Designing an antibody Fv against a DsbD N-terminal domain protein

A leucine on one of the target's strands stands out at this site, surrounded by aromatic side chains from both chains of the starting antibody Fv. The target is a bacterial protein containing the N-terminal domain of the thiol:disulfide interchange protein DsbD.

Target sequence: MGRALALLAGCLLLSPTANADLADLLGDRPTILSPQQAFAPQLVAGADGRLQVQFRIAPGHYLYRDRLQLTDATGAPLQAELPPGDVYDDPEFGRVAVLRGDQNIHLPVPARPGAAIGLRYQGCAQDRLCYAPVSVQLQLPE

Starting design: VH: QITLKESGPTLVKPTQTLTLTCTFSGFSLSTTPFRVSWIRQPPGKALEWLALIYWSGDKFNNPSLKSRLTVTKDTSKNQVVLTMTNMDPVDTATYYCARAFFDGSFAYWGQGTLVTVSS VL: DIQMTQSPSSLSTSVGDRVTITCRASQGIYENLAWYQQKPGKAPKLLIYEASSLESGVASRFSGSGSGTDFTFTISSLQPEDVATYFCQQIDWSSSTFGQGTKLEIK

Predicted complex (target, then binder):
């Protein structure tokens, strides 16, 4: 279907291109989400009384599992049990574990009012671009 | 070793269109993901980021220059191309191409090419 | 669009002195900042990435620190070959902004 438009033009001065290039020529590529929209991290209290970081990872996006960094209120590293993720052949890092969709990261920290943690994360819009790392402080309501 | 070289005219008249080409050696644009920017520097002044192109073909321009800039890739020639319309004497600068690391910092720069815009 | 304010604009000091250059971003940029050295007639050279990470092959007298909006670049003991202009760079996935530069000279 996309090749028919180029062939109907009748004068082929252009190199054939991949599907992404055709979509670009037609101007119909989706707007790229910001990292905050794409990954939407939140800090919540789990049913076990401990903190969780929730990610709502938009379709077509993924996080690098092993580039997640979590810190306590003093800046010291927190050891979280990360979901295993899936192996993906990433354009930047080759075969790495990635997280997709809704994810909950359990922390060994009591979920007290006003509890805060530091989070650094990095991910990509698949087949589009990779974002720079984001560092944020997440806090439960007082 | 990865090298980048800028090529194109060194003298351009006001209102003309500038086309600059960045050619890569030691690195294949057709087989390796890349992020390439164009940056300029007027004599004695600060660096100004112009445009960015990803291996996907996604591209972004400095909003202060808006539609004057077009950046494209030609991976079969191992090249990235900048086109800048309606040149003015204030656009006189050294123009660089640069390749970013995964974090967006530029570890690889071309030598730069001085473009003078004059009647 | 993010503004980068670099200071000082110029600095003259002696070999062996500690040099400090600062950059301030108009809004939070996390650690997405790099520092470059540029000598006359040459392209910039990356020294520091992600605010504090030393690029491979760069001398250990160079360092960076900070996060959010306030960033500092330090030369612990100035050497004659460090005479140059230094730039910070804010990095984003769709754009970038450079500081105006700091010209470093030796007295």
């Amino acid at each position: 279907m996309g090749r028919a438009l180029a062939l109907l033009a009748g004068c082929l001065l252009l190199s054939p291109t991949a599907n992404a290039d055709l979509a670009d020529l037609l101007g119909d590529r989706p707007t790229i989400l910001s990292p905050q929209q794409a990954f939407a991290p939140q800090l919540v209290a789990g049913a076990d009384g401990r903190l969780q970081v929730q990610f709502r990872i938009a379709p077509g996006h993924y996080l690098y599992r092993d580039r997640l960094q979590l810190t306590d209120a003093t800046g010291a590293p927190l050891q979280a049990e990360l979901p295993p993720g899936d192996v993906y052949d990433d354009p930047e890092f080759g075969r790495v574990a990635v997280l997709r969709g809704d994810q909950n990261i359990h922390l060994p920290v009591p979920a007290r009012p006003g509890a805060a943690i530091g989070l650094r994360y990095q991910g990509c819009a698949q087949d589009r671009l990779c974002y720079a790392p984001v560092s944020v402080q997440l806090q439960l309501p007082e | 070793q990865i090298t980048l070289k800028e090529s194109g005219p060194t003298l351009v008249k006001p209102t003309q269109t500038l086309t600059l080409t960045c050619t890569f050696s030691g690195f294949s644009l057709s087989t390796t993901p890349f992020r390439v920017s164009w940056i300029r520097q007027p004599p004695g002044k600060a660096l100004e980021w112009l445009a960015l192109i990803y291996w996907s073909g996604d591209k972004f321009n400095n909003p202060s220059l808006k539609s004057r800039l077009t950046v494209t890739k030609d991976t079969s020639k191992n090249q990235v191309v900048l086109t800048m319309t309606n040149m003015d004497p204030v656009d006189t600068a050294t123009y660089y191409c640069a390749r970013a690391f995964f974090d967006g910092s530029f570890a690889y720069w071309g030598q730069g090419t001085l473009v003078t815009v004059s009647s | 669009d993010i503004q980068m304010t670099q200071s000082p604009s110029s600095l003259s000091t002696s070999v062996g002195d500690r040099v400090t250059i600062t950059c301030r971003a108009s809004q939070g940029i996390y650690e997405n900042l790099a520092w470059y050295q540029q000598k006359p007639g040459k392209a910039p050279k990356l020294l520091i990435y992600e605010a504090s990470s030393l690029e491979s092959g760069v001398a250990s007298r160079f360092s960076g620190s900070g996060s959010g909006t306030d960033f500092t670049f330090t030369i612990s003991s100035l050497q004659p070959e460090d005479v140059a202009t230094y730039f910070c760079q804010q990095i984003d996935w769709s754009s970038s902004t450079f500081g105006q530069g700091t010209k470093l000279e030796i007295k």

Every structure and outcome here comes from computation, and none has been measured. Binder residues are marked VH or VL, unmarked residues belong to the target, and numbering runs sequentially along each chain.

1. Problem: Is the VH P33R/F102W mutant predicted to bind more strongly than the starting design? Solution: Yes, it is predicted to bind more strongly and becomes the running best. In CDR-H1, VH Pro33 only rests against Pro91. The arginine keeps that contact, forms a salt bridge with Asp90 and hydrogen-bonds to Tyr62 and Tyr64. In CDR-H3, VH Phe102 lies against Phe93, while the larger tryptophan also reaches Arg67, Gln122 and Pro133. Both substitutions plausibly help, but they arrive together, so neither can take the credit.

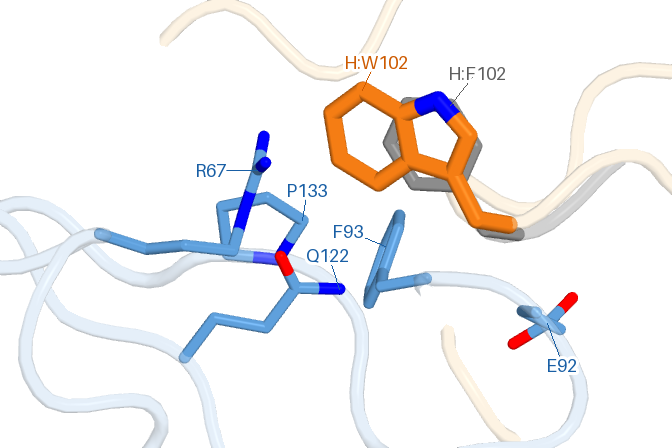
VH F102W is shown with the old side chain in gray, the new one in orange, and target Arg67, Phe93, Gln122 and Pro133 in blue. These views use one predicted model apiece and draw its polar contacts as dashes; only those that persist from model to model count as bonds in the text.

2. Problem: Would VL N32W strengthen the binder's grip on the target? Solution: No, the modelled grip is far weaker, and the running best stays. VL Asn32, in CDR-L1, hydrogen-bonds to the backbone of Pro133. Tryptophan preserves that bond and adds packing against Ala132, Pro133 and Val134, while VH Arg33 loses its bond to Tyr64. These contacts do not explain so large a loss, though the bulky ring may be hard to accommodate.

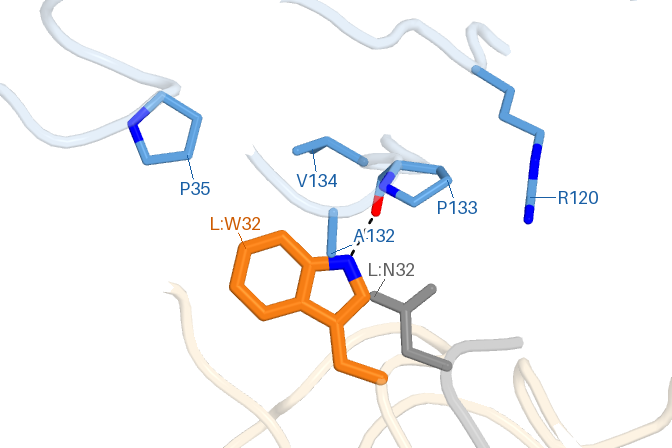
VL N32W is shown beside target Ala132, Pro133 and Val134.

3. Problem: Is VL W93M a gain-of-affinity substitution? Solution: No, predicted affinity falls sharply, so tryptophan is kept. From CDR-L3, VL Trp93 covers Ile32, Pro35, Leu129 and Tyr131. Methionine reaches all of these except Pro35. A thin, flexible chain probably fills this hydrophobic patch less well than a broad, rigid ring.

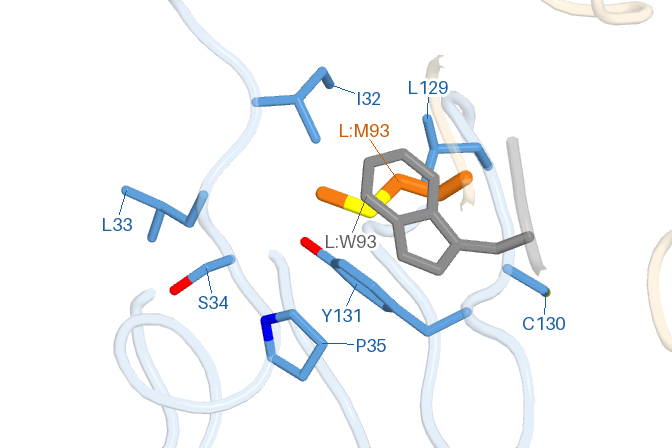
VL W93M is shown with target Ile32, Pro35, Leu129 and Tyr131.

4. Problem: How does VL E31S alter the interaction with the target? Solution: It leaves the computed interaction about the same and is not carried forward. VL Glu31, in CDR-L1, makes a salt bridge with Arg120 and a hydrogen bond to Ser135, whereas serine makes no lasting contact. Those bonds may barely repay the cost of taking glutamate out of water, or VL Glu50 may be partner enough for Arg120.

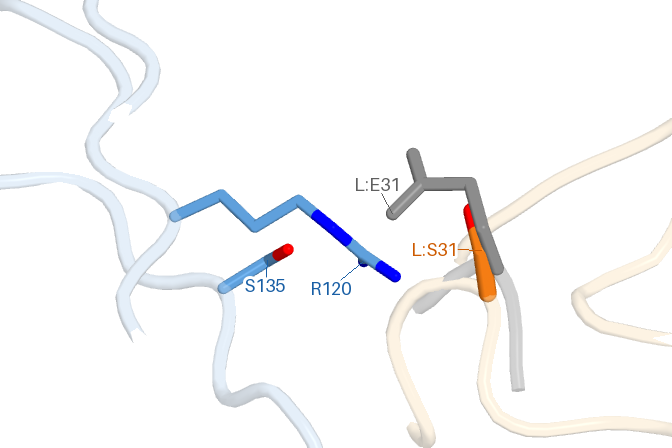
VL E31S is shown near target Arg120 and Ser135.

5. Problem: If the binder carried VH K59F, would its binding get stronger? Solution: Yes, binding is expected to get stronger, and this mutant becomes the running best. Neither lysine nor phenylalanine at this CDR-H2 position stays in touch with the target. Elsewhere, VH Arg33 gains packing against Cys130, VL Tyr30 against Val136 and VL Trp93 against Ser34, while some contacts with Tyr64, Gln122 and Arg128 lapse. This reshuffling offers no clear explanation, and the benefit is presumably indirect.

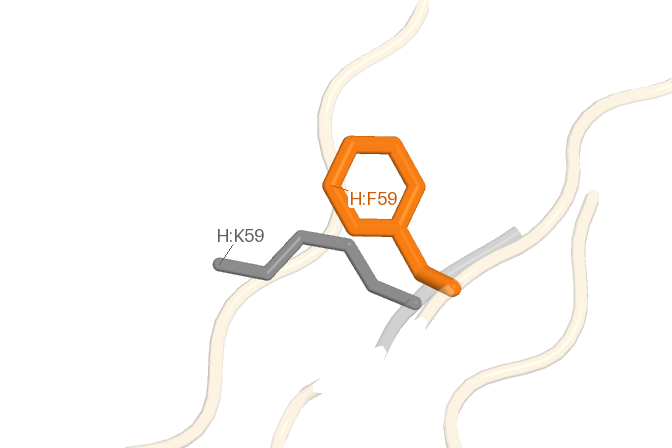
VH K59F is shown with no target residue close enough to draw.

6. Problem: Is the VL N32D mutant predicted to bind the target more strongly? Solution: Yes, predicted binding improves, and the substitution joins the running best. VL Asn32 by now only grazes Arg120 and Pro133. Aspartate forms a salt bridge with Arg120, and neighbouring VL Glu31 gains packing against the same arginine. Given the result with tryptophan, this position seems to suit a compact, negatively charged side chain.

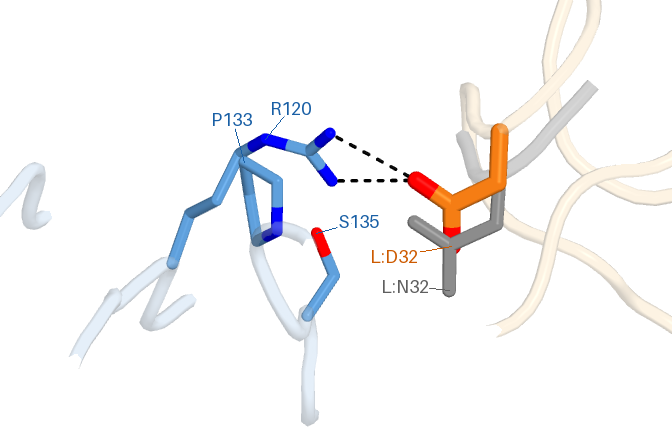
VL N32D is shown with target Arg120, Pro133 and Ser135.

7. Problem: Would VH R35I/VL E31S tighten the grip on the target? Solution: No, the pair weakens the predicted grip, and neither substitution is kept. VH Arg35, in CDR-H1, forms a salt bridge with Glu92, whereas isoleucine merely brushes Cys130. VL Ser31 gives up the glutamate's packing and salt bridge with Arg120. The earlier tolerance of VL E31S points to the lost Glu92 bridge as the cause, but that test preceded VH K59F and VL N32D, so the inference is uncertain.

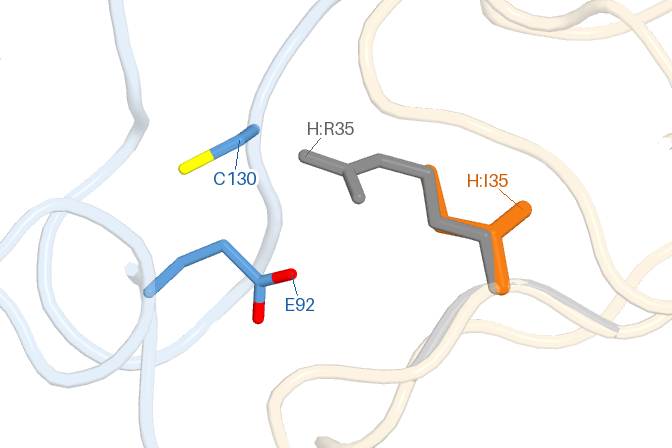
VH R35I is shown near target Glu92 and Cys130.

8. Problem: Does VH W102I bring a gain in affinity? Solution: No, it reduces computed affinity and is dropped. VH Trp102 lies against Phe93 and Pro133, and its backbone hydrogen-bonds to Gln122. Isoleucine touches Glu92, Phe93 and Gln122 but loses both Pro133 and the hydrogen bond. Hydrophobic character alone appears insufficient without the reach of the ring.

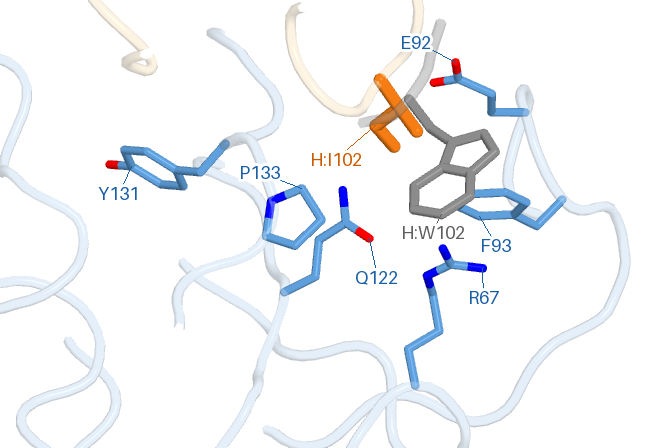
VH W102I is shown among target Glu92, Phe93, Gln122 and Pro133.

9. Problem: What does VH D58R do to the interaction? Solution: The modelled interaction is greatly diminished, and aspartate stays. In CDR-H2, VH Asp58 forms salt bridges with Arg29 and Arg128 and rests against Ile32. The new arginine cannot be placed reliably, so its contacts are unknown. A likely reason for the loss is that reversing the charge turns attraction to those target arginines into repulsion.

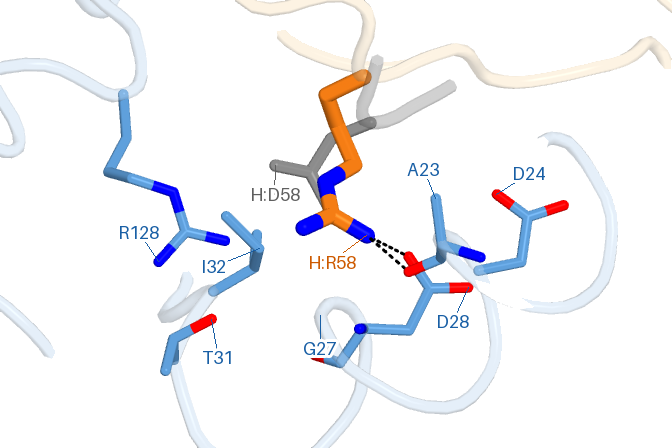
VH D58R is shown with target Asp24, Asp28, Ile32 and Arg128.

10. Problem: If the binder carried VH W102G, would it bind more tightly? Solution: No, it is expected to bind far more weakly, and the running best is unchanged. Glycine only skims Gln122, Ala132 and Pro133, with nothing to replace the ring against Phe93. VL Glu31 also loses its hold on Arg120. The drop is larger than with isoleucine, which suggests that side-chain packing matters here, although a floppier loop could contribute.

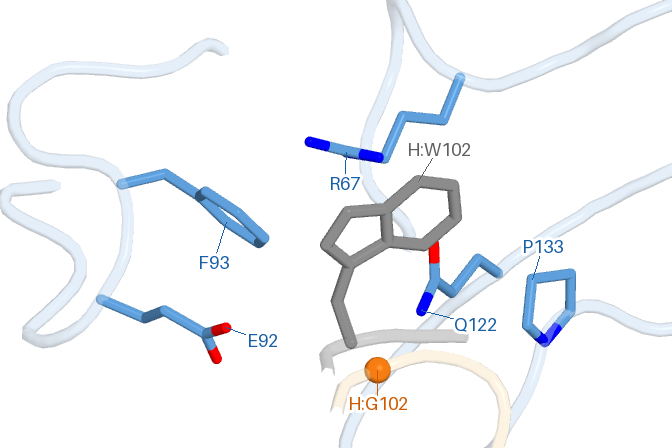
VH W102G is shown beside target Phe93, Gln122 and Pro133.

11. Problem: Is the VH W55L mutant predicted to bind more strongly? Solution: No, it is predicted to bind more weakly and is set aside. VH Trp55, in CDR-H2, stretches across Arg128, Leu129 and Cys130. Leucine holds none of these contacts, and VH Phe60 also loses touch with Leu129. The large ring probably both covers this strand and supports the neighbouring aromatic side chains.

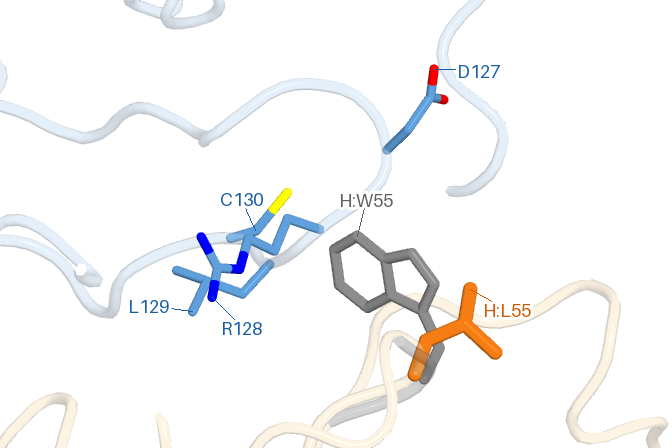
VH W55L is shown alongside target Asp127, Arg128, Leu129 and Cys130.

12. Problem: Would VH R35E/VL Y30K strengthen the binder's hold? Solution: No, the predicted hold is much weaker, and both substitutions are discarded. VH Glu35 loses the arginine's salt bridge to Glu92, finds no other partner and may be repelled by the like charge. In CDR-L1, VL Tyr30 sits against Ser135 and Val136, while lysine keeps only Ser135. VH Arg33 also trades a hydrogen bond with Tyr88 for one with Tyr64 and leaves Cys130. The loss cannot be apportioned between the substitutions.

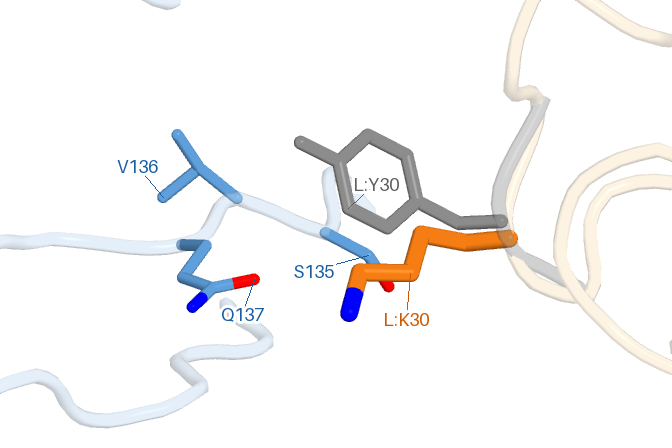
VL Y30K is shown with target Ser135, Val136 and Gln137.

13. Problem: Is VH F59S a gain-of-affinity substitution? Solution: No, predicted affinity is essentially unchanged, and phenylalanine remains. Neither side chain makes a persistent contact with the target. Since a small polar residue does about as well as an aromatic one, the earlier gain here may come from removing lysine. Its positive charge could be unwelcome in a loop that faces Arg29 and Arg128.

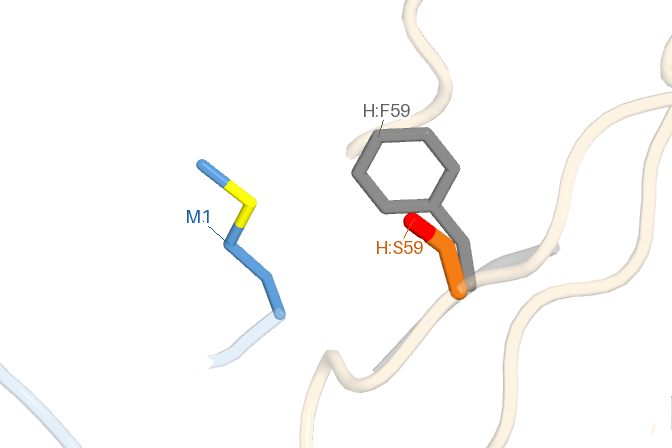
VH F59S is shown with target Met1.

14. Problem: How does VH W102R change the interaction with the target? Solution: The computed interaction is diminished, so tryptophan stays. Arginine still lies against Phe93 and adds packing and a salt bridge with Glu92. However, the Pro133 contact and the backbone bond to Gln122 disappear, and VL Glu31 parts from Arg120. The new charge pair apparently does not make up for these losses, perhaps because VH Arg35 already engages Glu92.

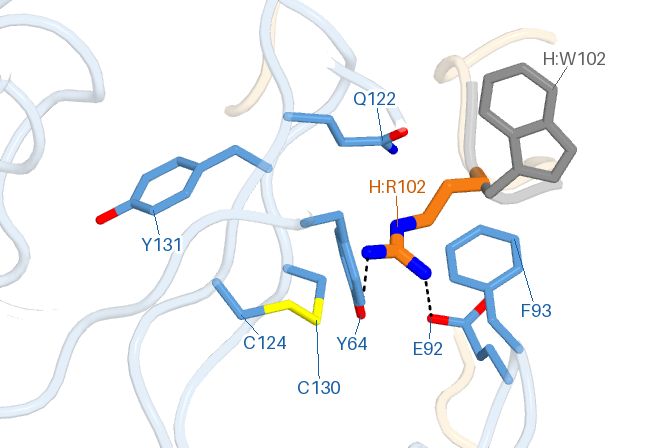
VH W102R is shown among target Tyr64, Glu92, Phe93 and Gln122.

The best design overall is mutant 6, which carries VH P33R/K59F/F102W and VL N32D. It is predicted to bind far more strongly than the starting design, and its interface is modelled with confidence.

Final design: VH: QITLKESGPTLVKPTQTLTLTCTFSGFSLSTTRFRVSWIRQPPGKALEWLALIYWSGDFFNNPSLKSRLTVTKDTSKNQVVLTMTNMDPVDTATYYCARAFWDGSFAYWGQGTLVTVSS VL: DIQMTQSPSSLSTSVGDRVTITCRASQGIYEDLAWYQQKPGKAPKLLIYEASSLESGVASRFSGSGSGTDFTFTISSLQPEDVATYFCQQIDWSSSTFGQGTKLEIK

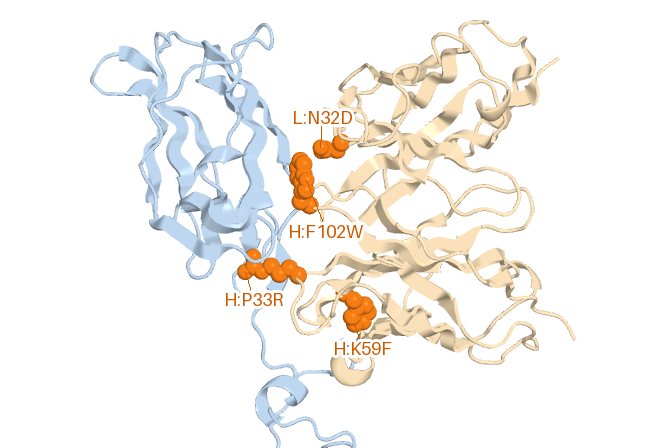
The whole final complex is shown with the target in pale blue, the binder in pale orange and the side chains that differ from the start as orange spheres.

The predictions favor broad aromatic side chains over this target's nonpolar patches. VH Trp55 and VL Trp93 gather around Leu129 with VH Tyr54 and VH Phe60, while VH Trp102 spans Phe93 and Pro133. Every replacement tried for these tryptophans lowers predicted binding, even the hydrophobic ones.

Around that packing, the predictions favor complementary charge. VH Asp58 faces Arg29 and Arg128, and a compact VL Asp32 joins VL Glu50 and the seemingly dispensable VL Glu31 at Arg120. VH Arg33 and VH Arg35 meet Asp90 and Glu92, although the evidence for both comes only from paired substitutions. At VH position 59, either phenylalanine or serine appears preferable to lysine. The changes to avoid are shrinking the tryptophans, adding a bulky ring at VL position 32, placing positive charge at VH position 58 and, probably, removing it from VH position 35.